Scientist: The target is the divalent-cation tolerance protein CutA: MPALIVFCTAASPEEARTLTEALVGEKLAACVSVVSQVHSTYWWRGRMERANESLLIIKTQSGKFTALARRIKELHAYSVPEILAVPVVKGNPDYLKWLKESLLPSPPRKRGSRGVAGTGFPPSRE

The starting binder is this nanobody, with both chains numbered sequentially: DVQLVESGGGLVQPGGSLRLSCAASESFLSEHGSAWYRQGPGEQRELVAVIARDGTLIYADSVKGRFTISRDNAKNMVYLLMSNLRPEDTAVYYCNRGRFDPWGQGTQVTVSS

Predicted structure:
Amino acid sequence: MPALIVFCTAASPEEARTLTEALVGEKLAACVSVVSQVHSTYWWRGRMERANESLLIIKTQSGKFTALARRIKELHAYSVPEILAVPVVKGNPDYLKWLKESLLPSPPRKRGSRGVAGTGFPPSRE
Amino acid sequence: DVQLVESGGGLVQPGGSLRLSCAASESFLSEHGSAWYRQGPGEQRELVAVIARDGTLIYADSVKGRFTISRDNAKNMVYLLMSNLRPEDTAVYYCNRGRFDPWGQGTQVTVSS
Repeated sequence: MPALIVFCTAASPEEARTLTEALVGEKLAACVSVVSQVHSTYWWRGRMERANESLLIIKTQSGKFTALARRIKELHAYSVPEILAVPVVKGNPDYLKWLKESLLPSPPRKRGSRGVAGTGFPPSRE
Repeated sequence: DVQLVESGGGLVQPGGSLRLSCAASESFLSEHGSAWYRQGPGEQRELVAVIARDGTLIYADSVKGRFTISRDNAKNMVYLLMSNLRPEDTAVYYCNRGRFDPWGQGTQVTVSS
């Protein structure tokens, strides 16, 4: 199943945080990285518009895309949210393995399996 | 295209309350999130409050606990109840659903003694 990088802009850092927590918590994304301030410029109705936004860089797999996009649309303030996917054509195999495993239904961790990273999953948790 | 018309602004003293209204020209508010923005003098527009399509509420930290966003899908209305208003809440308030929706004229809120 190919990995995807999905780009999404949020209208504020608070919205980006809400989206991040939902997408990772519901196992629709393995990791979301947020660039907290980006400046968007675009044409709309004959005017050049400007917006201050947050950029989400979402790491997921192609099989999650439809559910991920639906979830973003449910949470997003925008009527037409930016949701653009690009395929990962090459990557570190250890990272890609971790990405795939992060999106599987997680069995309950029984005891003290909270490794150094805390609640059970590696770097994408921070 | 959806037209969004803001109303309910006015002059109010610090500590006062106002309810802003946003009328949409179409009946698809339940299909999309809705948001309030504001723009103070010489400032850029900032997001104030969101009601997501699934009902999730998101507030700017500066208004959390004082402002409440709500919607009435049957009337195609979105509301912003503003309580405990402060002079720094003085701005033109806009109702919008993000980029590809037209901005209305907004409604002026002025908080001063």

Colleague: Every structure and every verdict on binding here comes from prediction, not measurement.

Scientist: What does Ala35→Ser + Gly98→Ser + Asp101→Gly do to the binder in the first round?

Colleague: Ala35 and Gly98 graze the target's Ala77 and Tyr78 respectively, and Asp101 hydrogen-bonds to its Ser79. Predicted binding is essentially unchanged, so the starting design remains the incumbent. That hydrogen bond goes, as does binder Phe100's packing on target Val80, so these contacts may be dispensable or their loss offset.

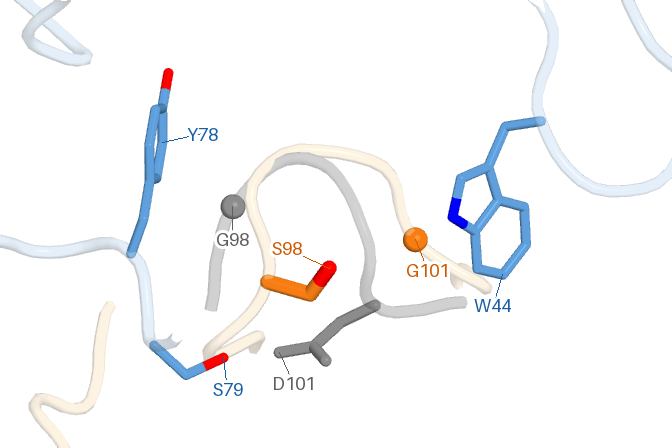
Asp101→Gly and Gly98→Ser, with old side chains gray, new ones orange, and target Trp44, Tyr78 and Ser79 blue. Each close-up shows one of several predicted models, with close polar atoms joined by dashes; the text follows the consensus of the predictions, so the two can differ.

Scientist: What about Gly33→Ser, in CDR1?

Colleague: The glycine only brushes target His76 and Ala77. This substitution is predicted to stabilize the complex and joins the incumbent. Serine hydrogen-bonds to the His76 backbone and rests against Ala77, probably securing a loop that glycine could hardly reach.

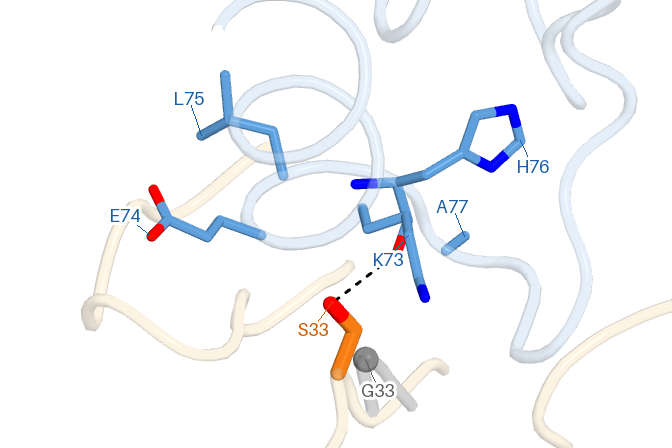
Gly33→Ser beside target His76 and Ala77.

Scientist: And reversing a CDR2 charge with Asp54→Arg?

Colleague: Asp54 forms a salt bridge with target Arg71, though it lies near the like-charged Glu74 of the same helix. Predicted binding is weaker. Arginine pairs with Glu74 instead, and binder Arg99 gains a hydrogen bond to target Ser40, but the original bridge seems to be worth more.

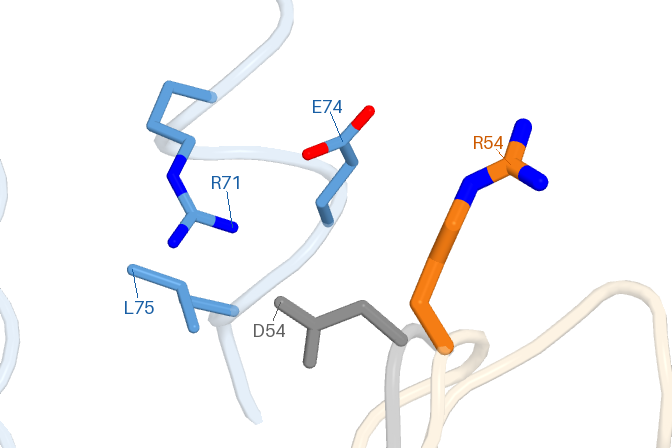
Asp54→Arg with target Arg71 and Glu74.

Scientist: How does Gly98→Leu fare in CDR3?

Colleague: Gly98 lightly touches target Ala77 and Tyr78. Leucine is predicted to weaken binding greatly. It packs against Tyr78 and takes over binder Arg97's backbone bond to target Ser79, while binder Arg99 loses its bridge to target Glu82. The added bulk probably rearranges the loop.

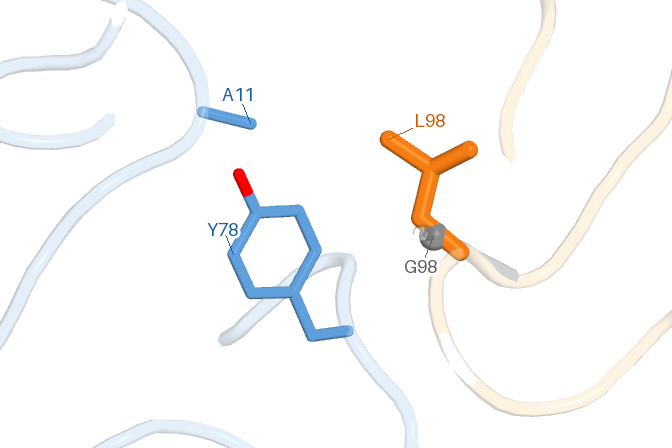
Gly98→Leu with target Ala11 and Tyr78.

Scientist: What comes of Ser33→Val + Tyr59→Asn + Arg97→Thr?

Colleague: Ser33 and Arg97 bond to the target backbone at His76 and Ser79, while Tyr59 skims target Glu14. This variant is expected to be a weaker binder. Valine keeps the contact with target Ala77, but both bonds disappear, which may outweigh new ones made by binder Arg53 and Asp54.

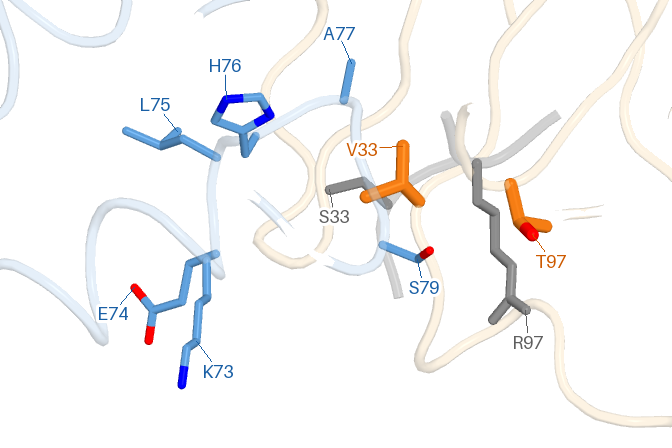
Ser33→Val and Arg97→Thr near target His76, Ala77 and Ser79.

Scientist: And Arg53→His + Tyr59→Asn + Asp101→Thr?

Colleague: Arg53 lies against target Glu74, bonded backbone to backbone. Tyr59 skims target Glu14, and Asp101 bonds to target Ser79. The combination is predicted to destabilize the complex. All those interactions survive, so the contacts leave the result unexplained.

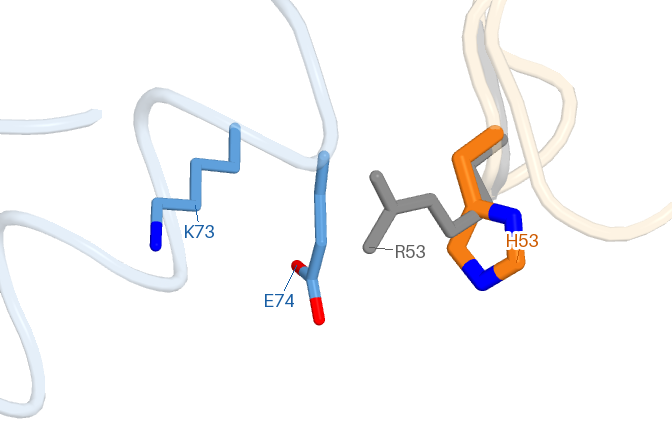
Arg53→His beside target Lys73 and Glu74.

Scientist: What happens with Ala52→Asn?

Colleague: This CDR2 alanine sits against Leu75 on a target helix. Asparagine is predicted to weaken binding. It still meets Leu75, but binder Thr56 no longer does, and binder Arg53 loses its backbone bond to target Glu74. The larger amide may push its neighbours out of place.

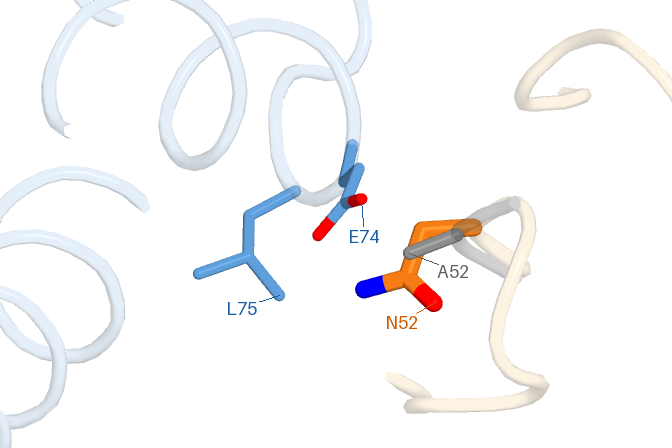
Ala52→Asn with target Glu74 and Leu75.

Scientist: How about Thr56→Tyr?

Colleague: Thr56 also leans on target Leu75. With tyrosine, predicted binding is weaker. The ring additionally reaches target Thr18, but binder Ser33 and Arg53 lose their packing on target Ala77 and Glu74, suggesting that accommodating it shifts the binder.

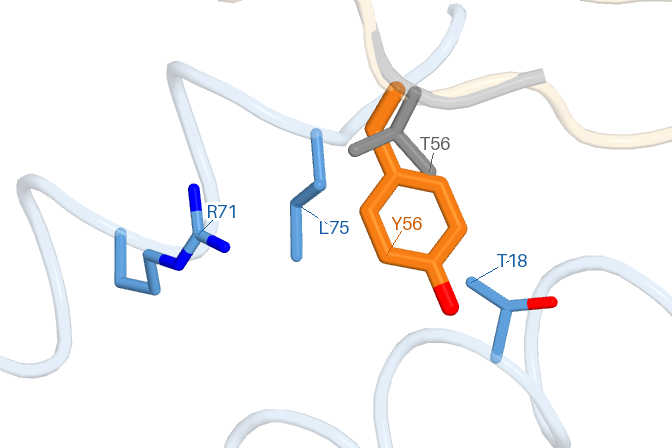
Thr56→Tyr among target Thr18, Arg71 and Leu75.

Scientist: What does Gly98→Phe give?

Colleague: The glycine has only glancing contact with target Ala77 and Tyr78. This substitution is predicted to destabilize the complex severely. The ring meets target Tyr42, Ala51 and Tyr78, yet binder Arg97 and Asp101 both lose hydrogen bonds to target Ser79. The new packing apparently costs CDR3 its alignment.

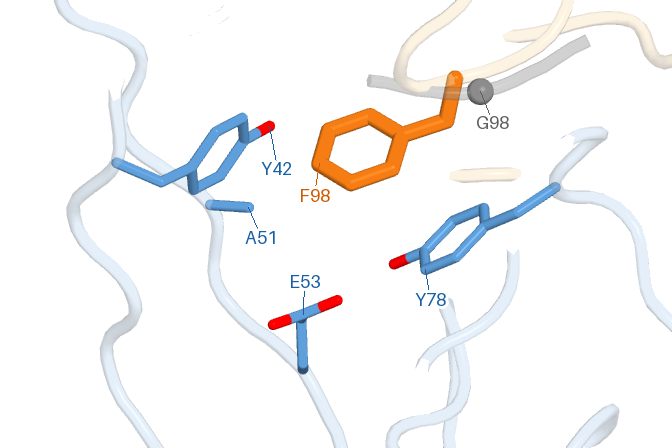
Gly98→Phe among target Tyr42, Ala51 and Tyr78.

Scientist: And Ala52→Arg + Asp54→Lys + Ile58→Asn?

Colleague: Ala52 touches target Leu75, Asp54 pairs with target Arg71, and Ile58 lies across the target's helical Glu14, Glu15 and Thr18. Predicted binding is far weaker. No reliable arrangement of the complex emerges, so crowding, charge repulsion and lost packing are only possible explanations.

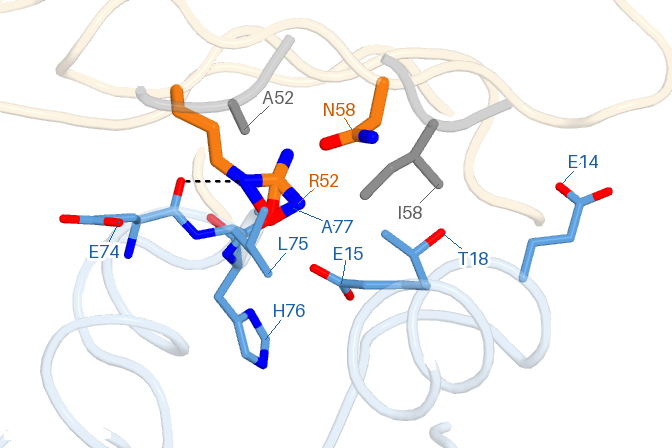
Ala52→Arg and Ile58→Asn with target Glu14, Glu15, Thr18 and Leu75.

Scientist: What about Ile58→Glu alone?

Colleague: It replaces the same contact with target Glu14, Glu15 and Thr18, and the variant is expected to be a much weaker binder. Its placement is uncertain, but putting an acid beside two glutamates plausibly trades nonpolar packing for repulsion.

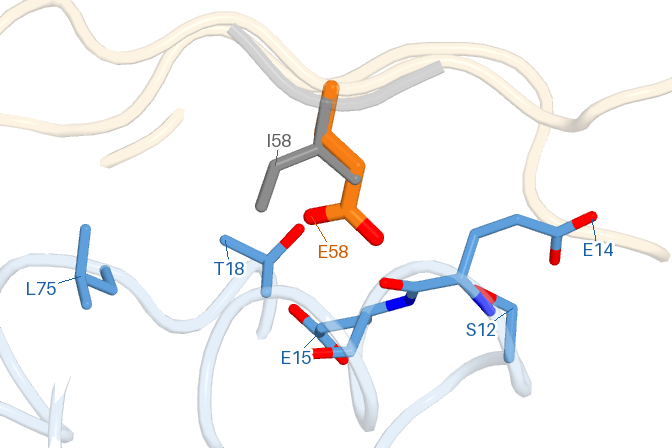
Ile58→Glu near target Glu14, Glu15 and Thr18.

Scientist: How does the round with Phe100→Tyr go?

Colleague: Phe100 nestles against target Trp44 and Val80. Predicted binding stays about level, and the incumbent still carries only Gly33→Ser. Tyrosine retains the packing on Val80 but not Trp44, and its hydroxyl seems to add nothing.

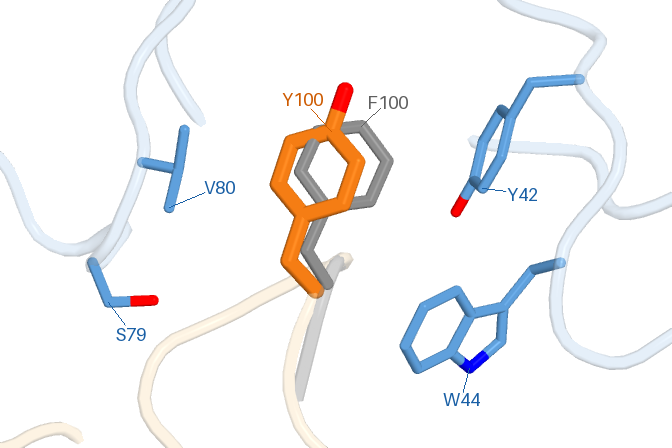
Phe100→Tyr with target Trp44 and Val80.

Scientist: What about Gly98→Ile + Arg99→Asn + Pro102→Gln?

Colleague: Gly98 brushes target Ala77 and Tyr78, Arg99 contacts target Tyr42 and bridges to its Glu53 and Glu82, and Pro102 meets target Arg45. Together they are predicted to weaken binding sharply. The binder cannot be placed with confidence. Bulk at 98 fits the earlier losses, though removing the charge at 99 could also matter.

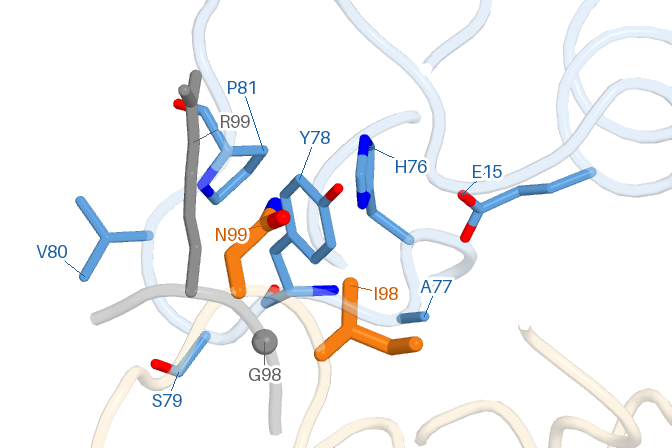
Arg99→Asn and Gly98→Ile laid onto the earlier design's pose, near target Ala77, Tyr78 and Ser79.

Scientist: And Ile58→Phe + Arg97→Thr + Phe100→Trp?

Colleague: Ile58 covers target Glu14, Glu15 and Thr18, Arg97 holds target Ser79, and Phe100 touches target Trp44 and Val80. The set is predicted to destabilize the complex greatly. Threonine keeps the Ser79 contacts, and tryptophan adds target Tyr78 and a bond to the Val80 backbone. However, Phe58 misses Glu14, and binder Ser33 slips off target Ala77. Poor fit at 58 is plausible, but this round cannot isolate it.

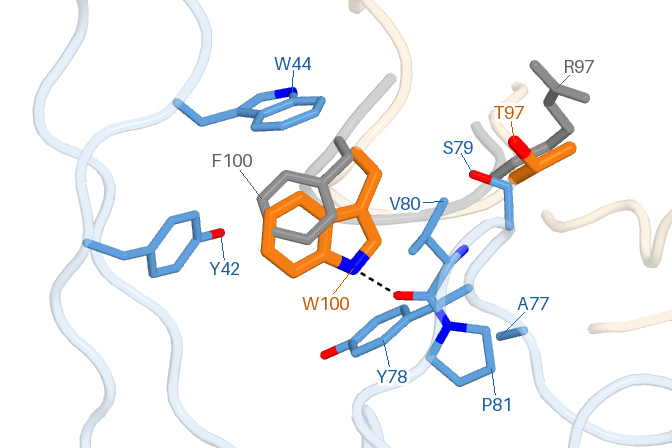
Phe100→Trp and Arg97→Thr with target Trp44, Tyr78, Ser79 and Val80.

Scientist: What does Ala52→Ser do?

Colleague: Alanine simply rests on target Leu75. Serine is predicted to strengthen binding and enters the incumbent alongside Ser33. It preserves the packing and adds a hydrogen bond to the Leu75 backbone. A hydroxyl is apparently small enough to fit where asparagine disturbs its neighbours.

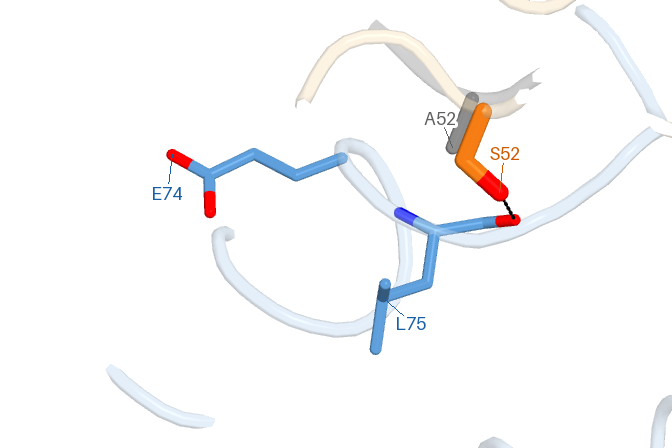
Ala52→Ser beside target Glu74 and Leu75.

Scientist: How about Arg99→Lys + Phe100→Leu + Asp101→Gln?

Colleague: In this incumbent, Arg99 meets target Tyr42, Glu53 and Glu82, Phe100 touches target Tyr42, Trp44 and Val80, and Asp101 bonds to target Ser79. Predicted binding is stronger, and all three carry forward. Lysine keeps Tyr42 and the Glu53 bridge, gives up Glu82 and gains target Tyr78. Leucine and glutamine preserve their predecessors' contacts, while binder Asp1 gains a bridge to target Arg45. The loop may sit more comfortably, but no single substitution can take the credit.

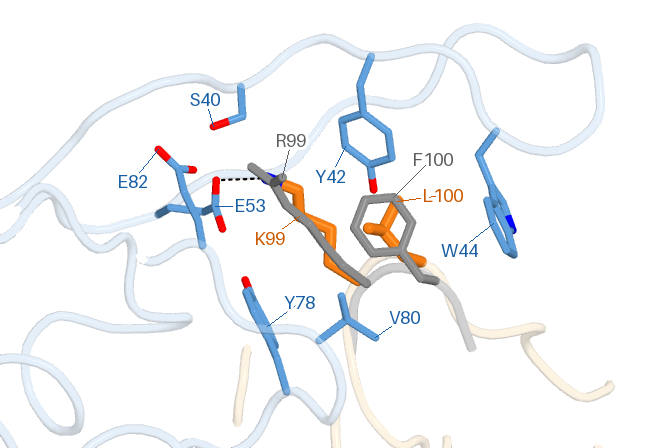
Arg99→Lys and Phe100→Leu among target Tyr42, Trp44, Glu53, Tyr78 and Val80.

Scientist: What follows from Thr56→Met + Tyr59→Glu + Pro102→Ala?

Colleague: Thr56 leans on target Leu75, Tyr59 grazes target Glu14, and Pro102 now just skims target Trp44 and Arg45. This is expected to be a far weaker binder. Those contacts persist, and binder Leu47 gains packing on target Ala77, but binder Ser33 loses it and Ser52 loses its hydrogen bond. Methionine may crowd that site, or Glu59 may repel Glu14.

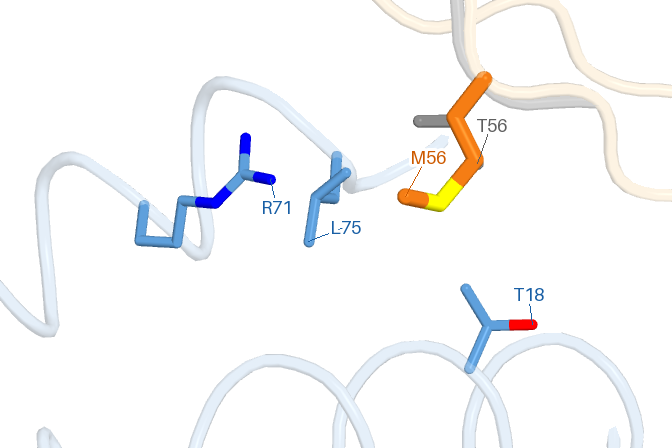
Thr56→Met with target Thr18, Arg71 and Leu75.

Scientist: And Ile58→Leu?

Colleague: Isoleucine lies over target Glu14, Glu15 and Thr18. Its isomer is predicted to weaken binding. Leucine reaches the same residues, but binder Ser33 stops packing against target Ala77, hinting that side-chain shape here affects how the whole binder sits.

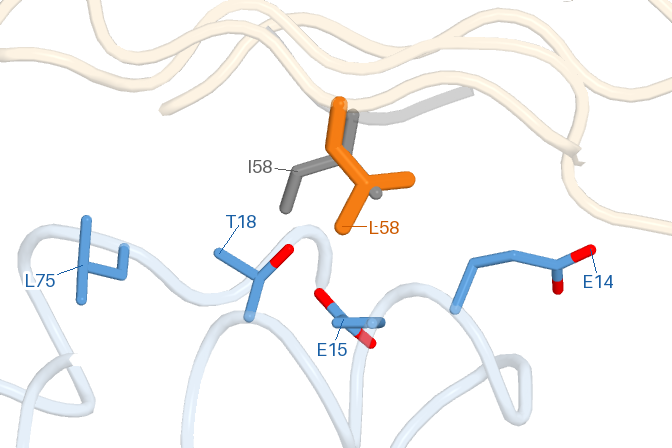
Ile58→Leu against target Glu14, Glu15 and Thr18.

Scientist: What about Ile58→Ser?

Colleague: The starting point is again isoleucine on target Glu14, Glu15 and Thr18. Predicted binding is much weaker. Serine scarcely reaches them, probably leaving the nonpolar parts of those side chains uncovered.

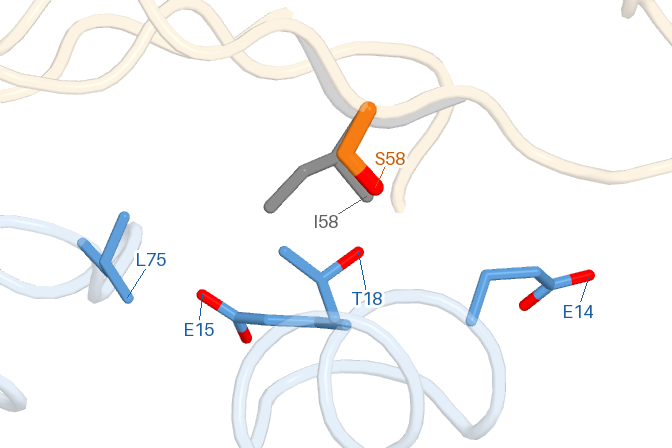
Ile58→Ser near target Glu14, Glu15 and Thr18.

Scientist: Which design comes out best overall?

Colleague: The incumbent with Gly33→Ser + Ala52→Ser + Arg99→Lys + Phe100→Leu + Asp101→Gln. Its predicted binding is far stronger than the starting design's, with moderate confidence in the modelled interface. Its sequence is: DVQLVESGGGLVQPGGSLRLSCAASESFLSEHSSAWYRQGPGEQRELVAVISRDGTLIYADSVKGRFTISRDNAKNMVYLLMSNLRPEDTAVYYCNRGKLQPWGQGTQVTVSS

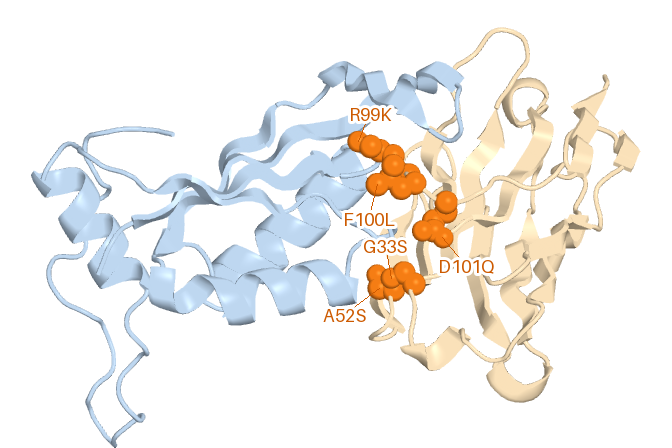
The whole final complex, with the target pale blue, the binder pale orange and side chains that differ from the start as orange spheres.

Scientist: So what does this target want from a binder?

Colleague: The predictions favor small hydroxyl side chains at binder positions 33 and 52, bonding to the target backbone at His76 and Leu75. They favor keeping binder Ile58 on the target helix bearing Glu14, Glu15 and Thr18, Asp54 opposite target Arg71, and a compact Thr56 on target Leu75.

In CDR3, they favor a backbone bond from position 97 to target Ser79 and a tiny residue at 98. The preferred combination beyond that is a positive lysine at 99 facing target Glu53, a hydrophobic leucine at 100 against target Tyr42, Trp44 and Val80, and a polar glutamine at 101.

They argue against bulk at binder positions 52, 56 and especially 98, a positive charge at 54, and shrinking, charging or reshaping Ile58. Extra contacts tend to help predicted binding only when the existing bonds to the target backbone stay in place.